# Substitutions in a minibinder against a clostridial L,D-transpeptidase

The target is an L,D-transpeptidase from Clostridia, a member of an enzyme family known for cross-linking the bacterial cell wall.

Target sequence, possibly one domain of the protein: MSAGILIEKSVRMLTAEDRQGKVLLRCRIALGKQPEGHKRREGDGRTPEGNYYICLKRKEGRFGPALGLSYPSAGDAAGACRDGRLDPSVLPLFEEADRLRKRPPWGTSLGGEIYLHGGGSEQDWTAGCIALNDDDMAVLFELCDVGDRVRIIP

Starting design, a 63-residue minibinder: MSSIKLFIQLLKIIFREIYKKYKKKYSDNYDDIDSDSDFFDEEDLIEYIKDDLKIAISYLARQ

The predicted pose of the binder on its target:
């Protein structure tokens, strides 16, 4: 199945819609321990903001099924280069991943491995991932495919 | 941009991905990496390396 995902950080809500705009799921989420602001580097505890896509699905993980997001985006990498946080020589790798709709490099100082996963949503407890209640994550996992768009707004 | 510089950066990226997976596997209290993404499986590591290489090869083929 295919869905568009909107994550509203300020209100801790995720909405998944079909291509016609029908709401398929709306549920509470938890964010990283530093819940305000866009993720800038590995270890900062922040949840990314921007436009992403699901770049992988994993049936099993520490917190059950998980959907990997395409953080860092080409835009994230370009911004980091401008700020001196990333060596410009790697920027083409992020641009190429985006062009091909593939998993971007997760082994830079910007971090990576930002997932939608279970484990609970009552408090912001993650290192930057977006956590759902387990029942909601099980539903979301079945709704989504690799390539589905994910928008994360403050 | 030099192809050698890109290759060196690619090696650093791959080694960091490997390091994070092994450190996670052998650490009970390692919190310096985005710990929520603690998937360790040898097949996953191989796929990460393959993904990184495919992206780099695709870019270089277009130069």
């Amino acid at each position: 199945m295919s869905a568009g995902i909107l994550i509203e950080k300020s209100v801790r809500m995720l909405t998944a819609e079909d291509r016609q705009g029908k709401v398929l799921l709306r549920c509470r989420i938890a964010l990283g321990k530093q819940p305000e602001g866009h993720k800038r580097r590995e270890g900062d505890g922040r949840t990314p903001e921007g436009n992403y896509y699901i770049c992988l699905k994993r049936k099993e993980g520490r917190f059950g099924p998980a959907l990997g997001l395409s953080y860092p985006s080409a835009g994230d990498a370009a911004g980091a280069c401008r700020d001196g946080r990333l060596d410009p020589s790697v920027l083409p790798l992020f641009e190429e991943a985006d062009r091909l709709r593939k998993r971007p490099p997760w082994g830079t100082s910007l971090g990576g491995e930002i997932y939608l996963h279970g484990g609970g949503s009552e408090q912001d407890w993650t290192a930057g991932c977006i956590a759902l209640n387990d029942d909601d994550m099980a539903v979301l996992f079945e709704l989504c495919d690799v390539g589905d768009r994910v928008r994360i707004i403050p | 941009m030099s192809s050698i510089k890109l290759f060196i950066q690619l090696l650093k990226i791959i080694f960091r991905e490997i390091y994070k997976k092994y450190k996670k596997k052998y650490s009970d209290n390692y919190d310096d990496i985005d710990s929520d993404s603690d998937f360790f499986d040898e097949e996953d590591l191989i796929e990460y390396i393959k993904d990184d290489l495919k992206i780099a090869i695709s870019y270089l083929a277009r130069q």

The site combines a helical surface around target P92, L93 and E96, a loop running from R103 through T108, and a neighboring region that includes R58, F63, E113, Y115 and C129. The binder meets it with two helices joined by a long, acidic loop. All structures and outcomes described here are computed predictions about the interface, not measurements. Substitutions are always in the binder, and each variant is made from the best design so far, initially the starting design.

## I13V/R16Y/A56P/R62K

Applied to the starting design, I13V/R16Y/A56P/R62K is predicted to strongly disfavor binding. Originally, binder I13 rests on target P105, G107 and T108, while binder R16 and R62 pair with target E42 and E96. The variant cannot be placed reliably. Proline may disrupt the second helix, and tyrosine cannot form a salt bridge, but neither cause is isolated.

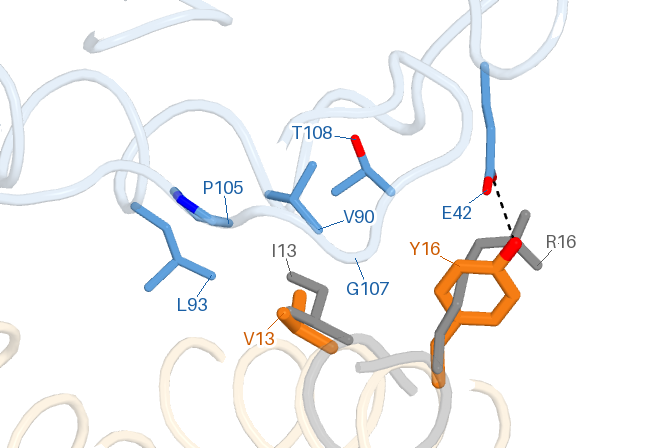
I13V and R16Y near target E42, P105, G107 and T108, with old side chains gray, new ones orange and target residues blue. Each close-up shows one of several predicted models, with close polar atoms joined by dashes; only those that persist from model to model count as bonds in the text.

## I13L/S37N/Y48W/D51Q

With I13L/S37N/Y48W/D51Q, predicted binding deteriorates. Binder W48 keeps the tyrosine's packing against target R103, W106 and E113 but loses its hydrogen bond to Y115. Neutral Q51 gives up the salt bridge to target R103, as does the unchanged binder E17. These polar losses may outweigh the new hydrogen bonds to the target backbone.

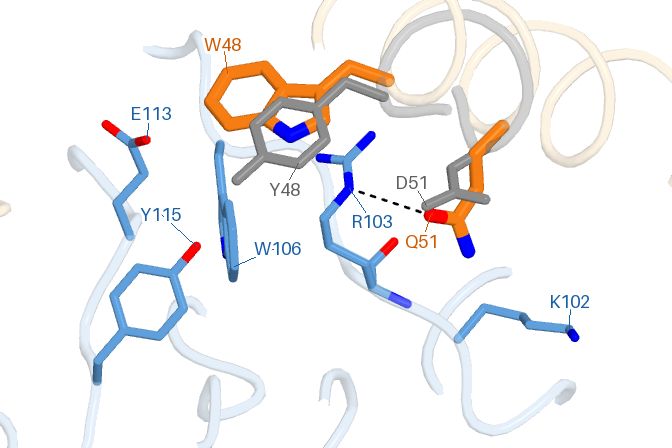
Y48W and D51Q beside target R103, W106, E113 and Y115.

## K5H/I13S/I33N/D38Q

K5H/I13S/I33N/D38Q is expected to leave the binder holding the target far less tightly. Binder Q38 gains a hydrogen bond to target H117, but the small, polar S13 only grazes the loop that isoleucine covered. The binder shifts, separating its L6 from target L93 and breaking the salt bridge from its R16 to target E42. A loosened first helix is a plausible cause.

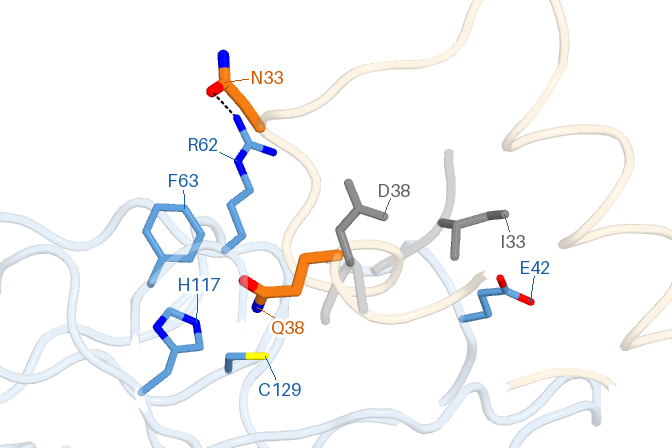
D38Q and I33N near target R62, F63 and H117.

## L6E/Y59R

Introduced into the binder, L6E/Y59R gives a predicted affinity that is severely compromised. Binder L6 originally lies against target L93, and binder Y59 against target P92 and E96. No dependable arrangement emerges for the variant. Both substitutions bring charge to a largely nonpolar patch, where shedding water would probably be costly.

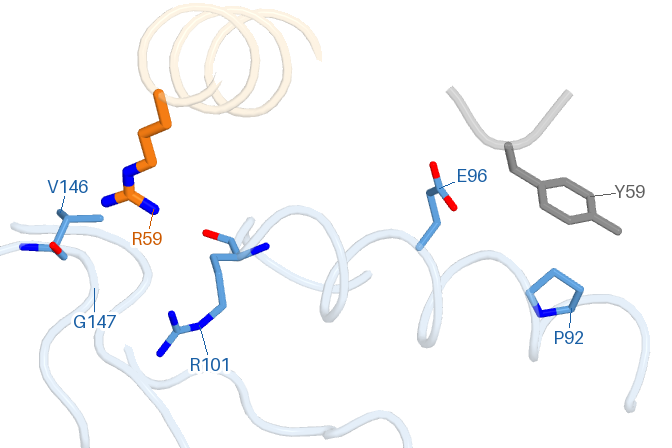
Y59R, laid onto the earlier design's pose, near target P92 and E96.

## E17L/S35D

The binder is modified through E17L/S35D, and its predicted affinity rises. Binder L17 stays against target G107, giving up glutamate's salt bridge to R103 and hydrogen bonds to the W106 and G107 backbone. Binder D35 loses serine's backbone hydrogen bond to target R62, while binder K20 replaces K21 as the partner of target E113.

Leucine may be cheaper to bury against this loop than a carboxylate, though the contacts alone do not explain the gain. Both substitutions are carried forward into the best design so far.

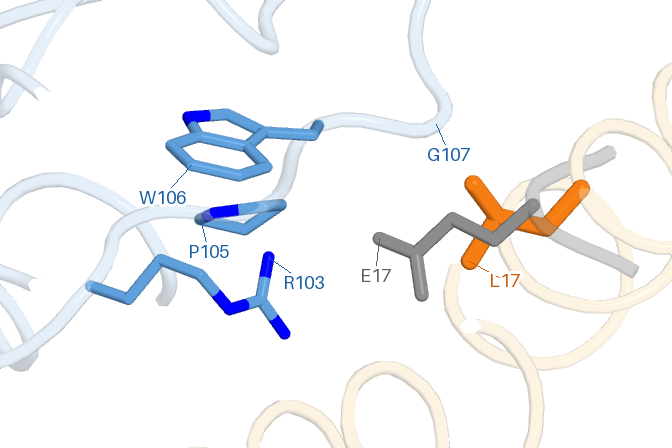
E17L beside target R103, P105, W106 and G107.

## D31Q/D35I/S37H/F39V

Applied to the new best design, D31Q/D35I/S37H/F39V is predicted to be about neutral and is not kept. Binder V39 retains phenylalanine's contacts with target R58 and Y115 and adds a backbone hydrogen bond to R58, but no longer reaches G61 or A66. Binder I35 and H37 settle against target F63 and E113, perhaps compensating. Position 31 has no lasting contact in either form.

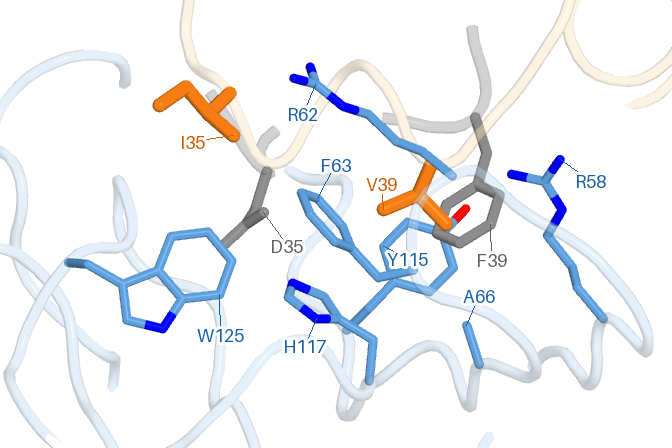
F39V and D35I among target R58, F63, A66 and Y115.

## Y48R/Y59Q

With Y48R/Y59Q, modelled binding deteriorates sharply. Binder Y48 had lain against target R103 and W106 and hydrogen-bonded to E113 and Y115, while binder Y59 covered target P92. The variant's placement is uncertain. Removing both rings probably costs packing, and the new arginine may be repelled by target R58 and R103.

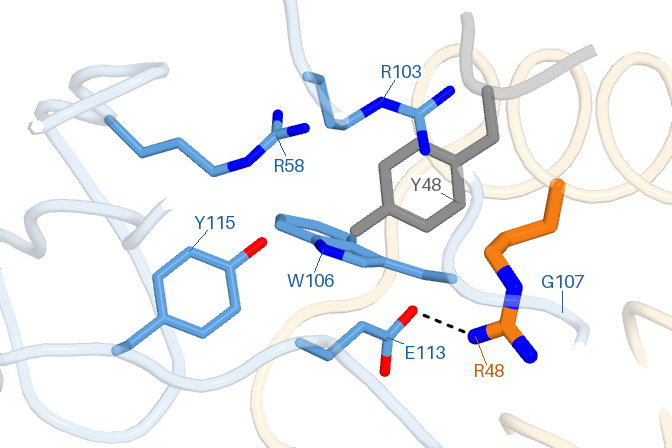
Y48R near target R58, R103, W106 and Y115.

## M1I/I55E

M1I/I55E is predicted to leave the binder much more weakly bound. Binder E55 forms a salt bridge with target K102 but abandons isoleucine's contacts with L93, E96 and A97. Binder S58 also lets go of target E96, and I1 lacks methionine's contacts with target S89 and P92. An added charge pair seems a poor exchange for nonpolar coverage here.

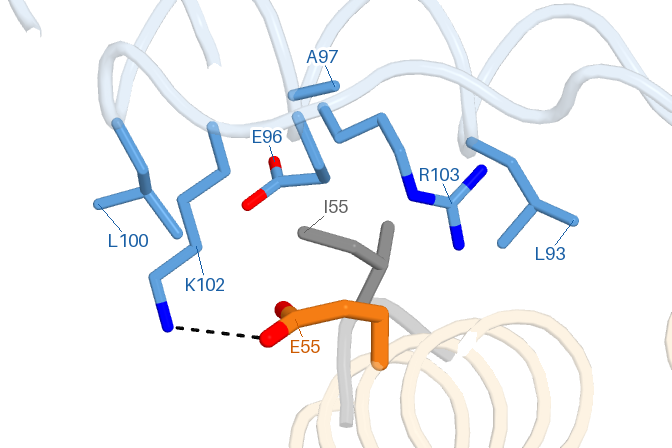
I55E among target L93, E96, A97 and K102.

## D35T/F40V

Introducing D35T/F40V roughly conserves the computed affinity, and the variant is set aside. Binder T35, like the aspartate, only brushes target E113 and A127. V40 loses phenylalanine's contact with target E113, which binder S37 now meets instead. The ring at position 40 appears dispensable.

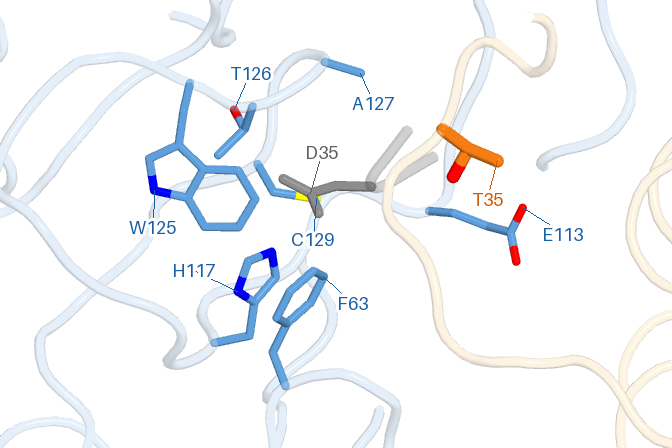
D35T near target F63, E113 and A127.

## I13L/F39P

When the binder takes on I13L/F39P, its predicted affinity falls. Binder L13 meets the same target residues as isoleucine, whereas P39 withdraws from target R58, G61, A66 and Y115. That vacated surface, along with proline's restricted backbone, is the more visible explanation, although the altered shape at position 13 may also matter.

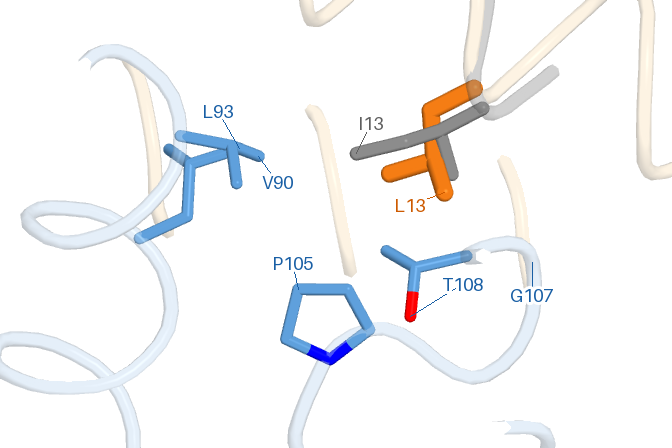
I13L beside target P105, G107 and T108.

## R16Q/Y59R

Applied to the best design so far, R16Q/Y59R strongly disfavors binding in the prediction, and no trustworthy pose results. Glutamine cannot reproduce the salt bridge between binder R16 and target E42, and R59 again places a charge where a ring covered target P92. Both variants containing Y59R fare badly, but each has another plausible culprit.

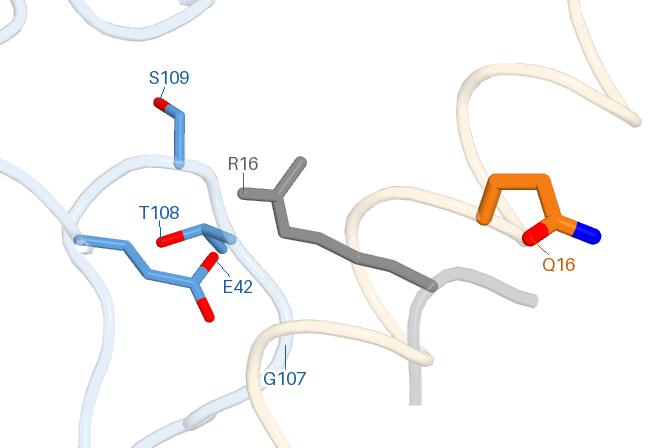
R16Q, laid onto the earlier design's pose, near target E42, G107 and T108.

## D36N/D51E

With D36N/D51E, predicted binding is essentially unchanged, and neither substitution is retained. Binder E51 preserves the salt bridge to target R103, suggesting that either acid serves. Binder N36 turns a glancing contact into hydrogen bonds with the backbone of target G112 and E113. These bring no evident net gain, perhaps because they replace bonds to water.

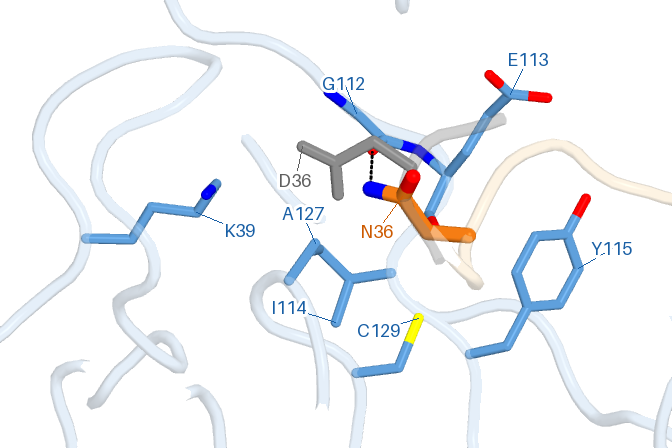
D36N near target G112, E113, Y115 and C129.

## Q9W/K20A/F39Y/D44N

Q9W/K20A/F39Y/D44N is expected to loosen the binder's hold. Binder A20 loses lysine's salt bridges to target E42 and E113, and N44 reduces a salt bridge with target R58 to a hydrogen bond, although binder E47 steps in. Of phenylalanine's partners, binder Y39 keeps only target Y115. Binder W9 reaches target L93 as binder L6 loses it. Any of these changes could contribute.

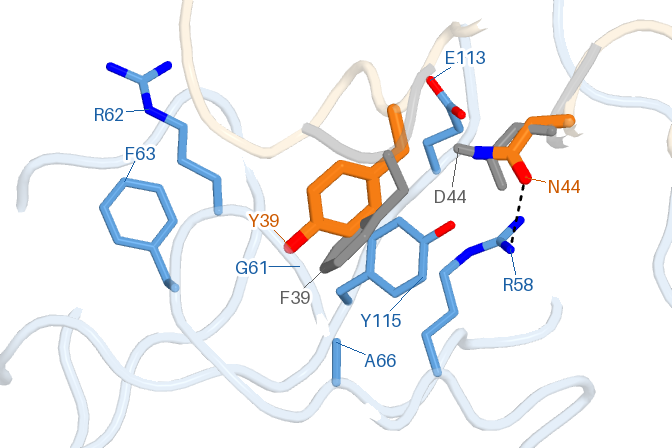
F39Y and D44N near target R58, G61, A66 and Y115.

## D35T/D36T

Introduced together, D35T/D36T give a predicted affinity that is about the same, and they are not adopted. Binder T35 remains at the fringe of target A127, while T36 sits against it more closely than aspartate did. Neither negative charge seems necessary in this design.

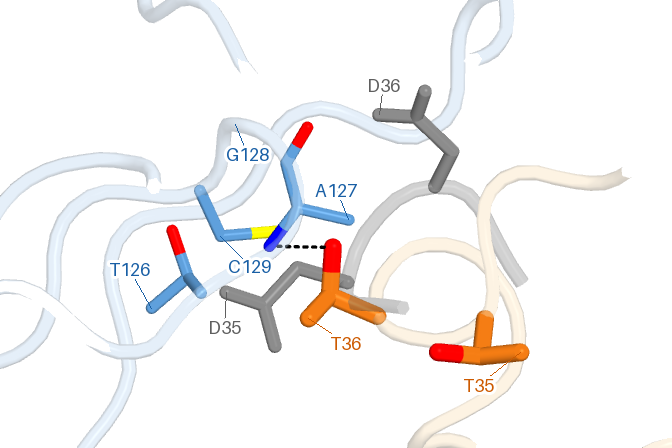
D36T and D35T near target T126, A127 and C129, with the old binder laid onto the new pose.

## D35S/D38I

The binder is modified through D35S/D38I, and its computed affinity holds steady, so the best design so far stands. Binder S35 skims target E113 and A127 as aspartate did, and I38 loses a marginal contact with target R62. Restoring the original serine without apparent cost suggests that E17L drove the earlier gain, though D38I prevents a clean comparison.

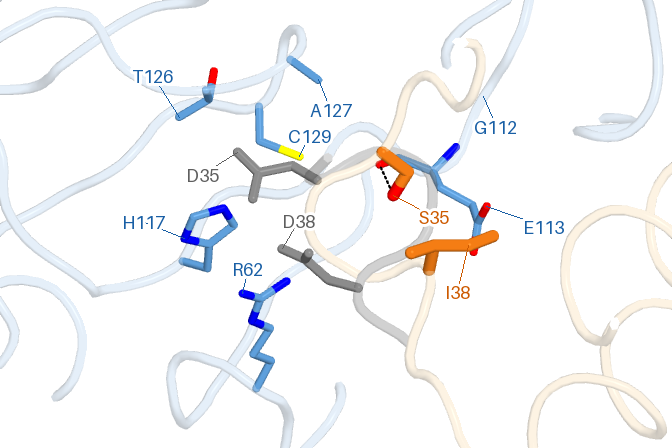
D35S and D38I near target R62, E113 and A127.

## D35F/Y59I

D35F/Y59I is predicted to be roughly neutral for binding and is not carried forward. Binder F35 makes only slight contact with target A127. Binder I59 covers target P92 and E96 as tyrosine did, and also reaches L93. Set beside the arginine and glutamine variants, this suggests that position 59 needs nonpolar bulk, which need not be aromatic.

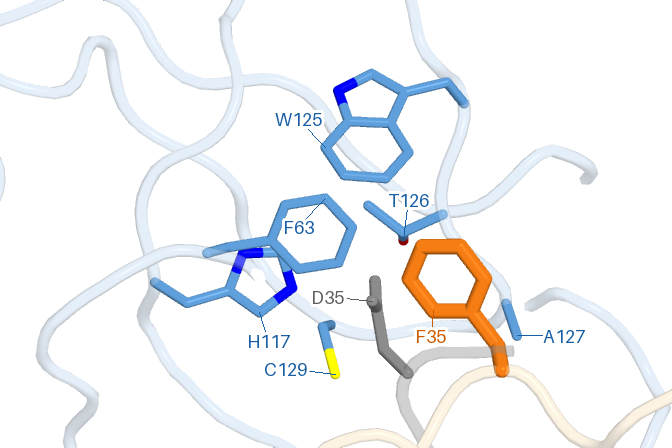
D35F near target F63, H117, W125 and A127.

## K21F/D36S/D38Q/I55Y

With K21F/D36S/D38Q/I55Y, predicted binding improves. Binder Y55 keeps isoleucine's contacts with target L93, E96, A97 and K102, extends to L100, R103 and P105, and hydrogen-bonds to the R103 backbone. Binder Q38, replacing an aspartate that scarcely reached the target, lies against target F63 and bonds to its backbone. Binder D32 gains a salt bridge with target R62, while positions 21 and 36 still make little or no contact.

Tyrosine plausibly suits a hollow that offers both nonpolar walls and a backbone partner for its hydroxyl, but its share of the gain is not isolated. All four substitutions are carried forward.

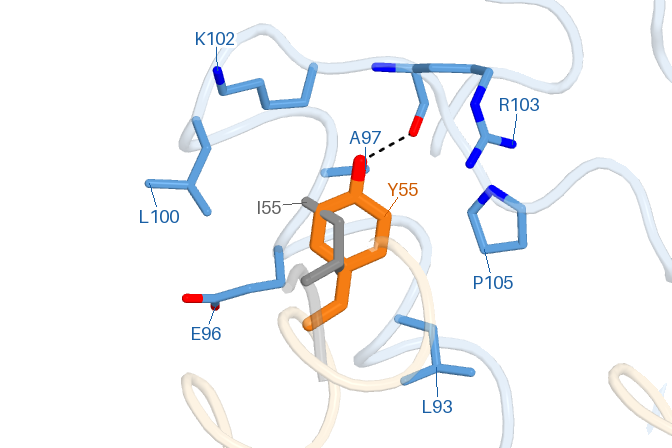
I55Y among target L93, A97, L100, R103 and P105.

## K5Q/Q38E/F39M/Y48H

K5Q/Q38E/F39M/Y48H is expected to bind less tightly than the best design so far. Binder M39 keeps only a faint contact with target R58 from phenylalanine's broad footprint, and E38 leaves target F63 for Y115 and the backbone of target R62. Binder H48 stays against target R103 and W106 but trades a hydrogen bond to R58 for one to R103. Position 5 remains peripheral. Lost packing in the binder's loop is a likely contributor.

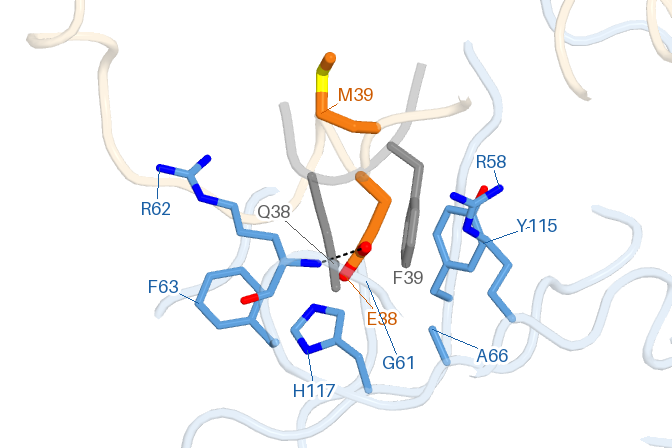
Q38E and F39M near target R58, R62, F63 and Y115.

## The final design: E17L/K21F/S35D/D36S/D38Q/I55Y

The best design overall combines E17L/S35D with K21F/D36S/D38Q/I55Y. Its interface is modelled with confidence, and it is predicted to bind far better than the starting design.

Final sequence: MSSIKLFIQLLKIIFRLIYKFYKKKYSDNYDDIDDSSQFFDEEDLIEYIKDDLKYAISYLARQ

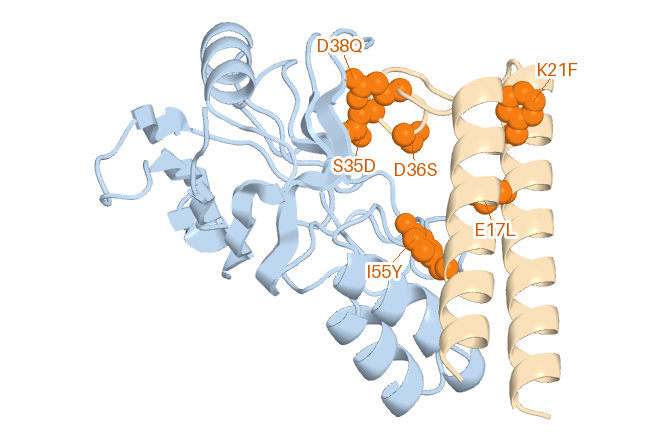
The whole final complex, with the target pale blue, the binder pale orange and the side chains that differ from the start as orange spheres.

## What this target wants from a binder

Because the substitutions come in groups, preferences at single positions are inferences. The predictions favor nonpolar coverage of the target's helical surface: leucine at binder position 6, tyrosine or isoleucine at 59, and tyrosine at 55, reaching from target L93 to the R103 backbone. Against the target loop from R103 to T108, they favor binder I13, L17 and Y48.

Complementary charges surround this packing. Binder R16 and K20 face target E42, with K20 also reaching E113. Binder D44 faces target R58, and either acid at binder position 51 pairs with target R103. In the binder's loop, F39 spreads over target R58, G61, A66 and Y115, and Q38 engages target F63. Valine is tolerated at 39 in one combination, and positions 35 and 36 accept varied side chains.

The predictions disfavor variants that put charge at binder positions 6, 55 or 59, replace I13 or Y48, strip the charges from 16, 20, 44 or 51, or introduce proline at 39 or 56. Extra polar contacts seem to be no substitute for keeping the nonpolar surfaces covered.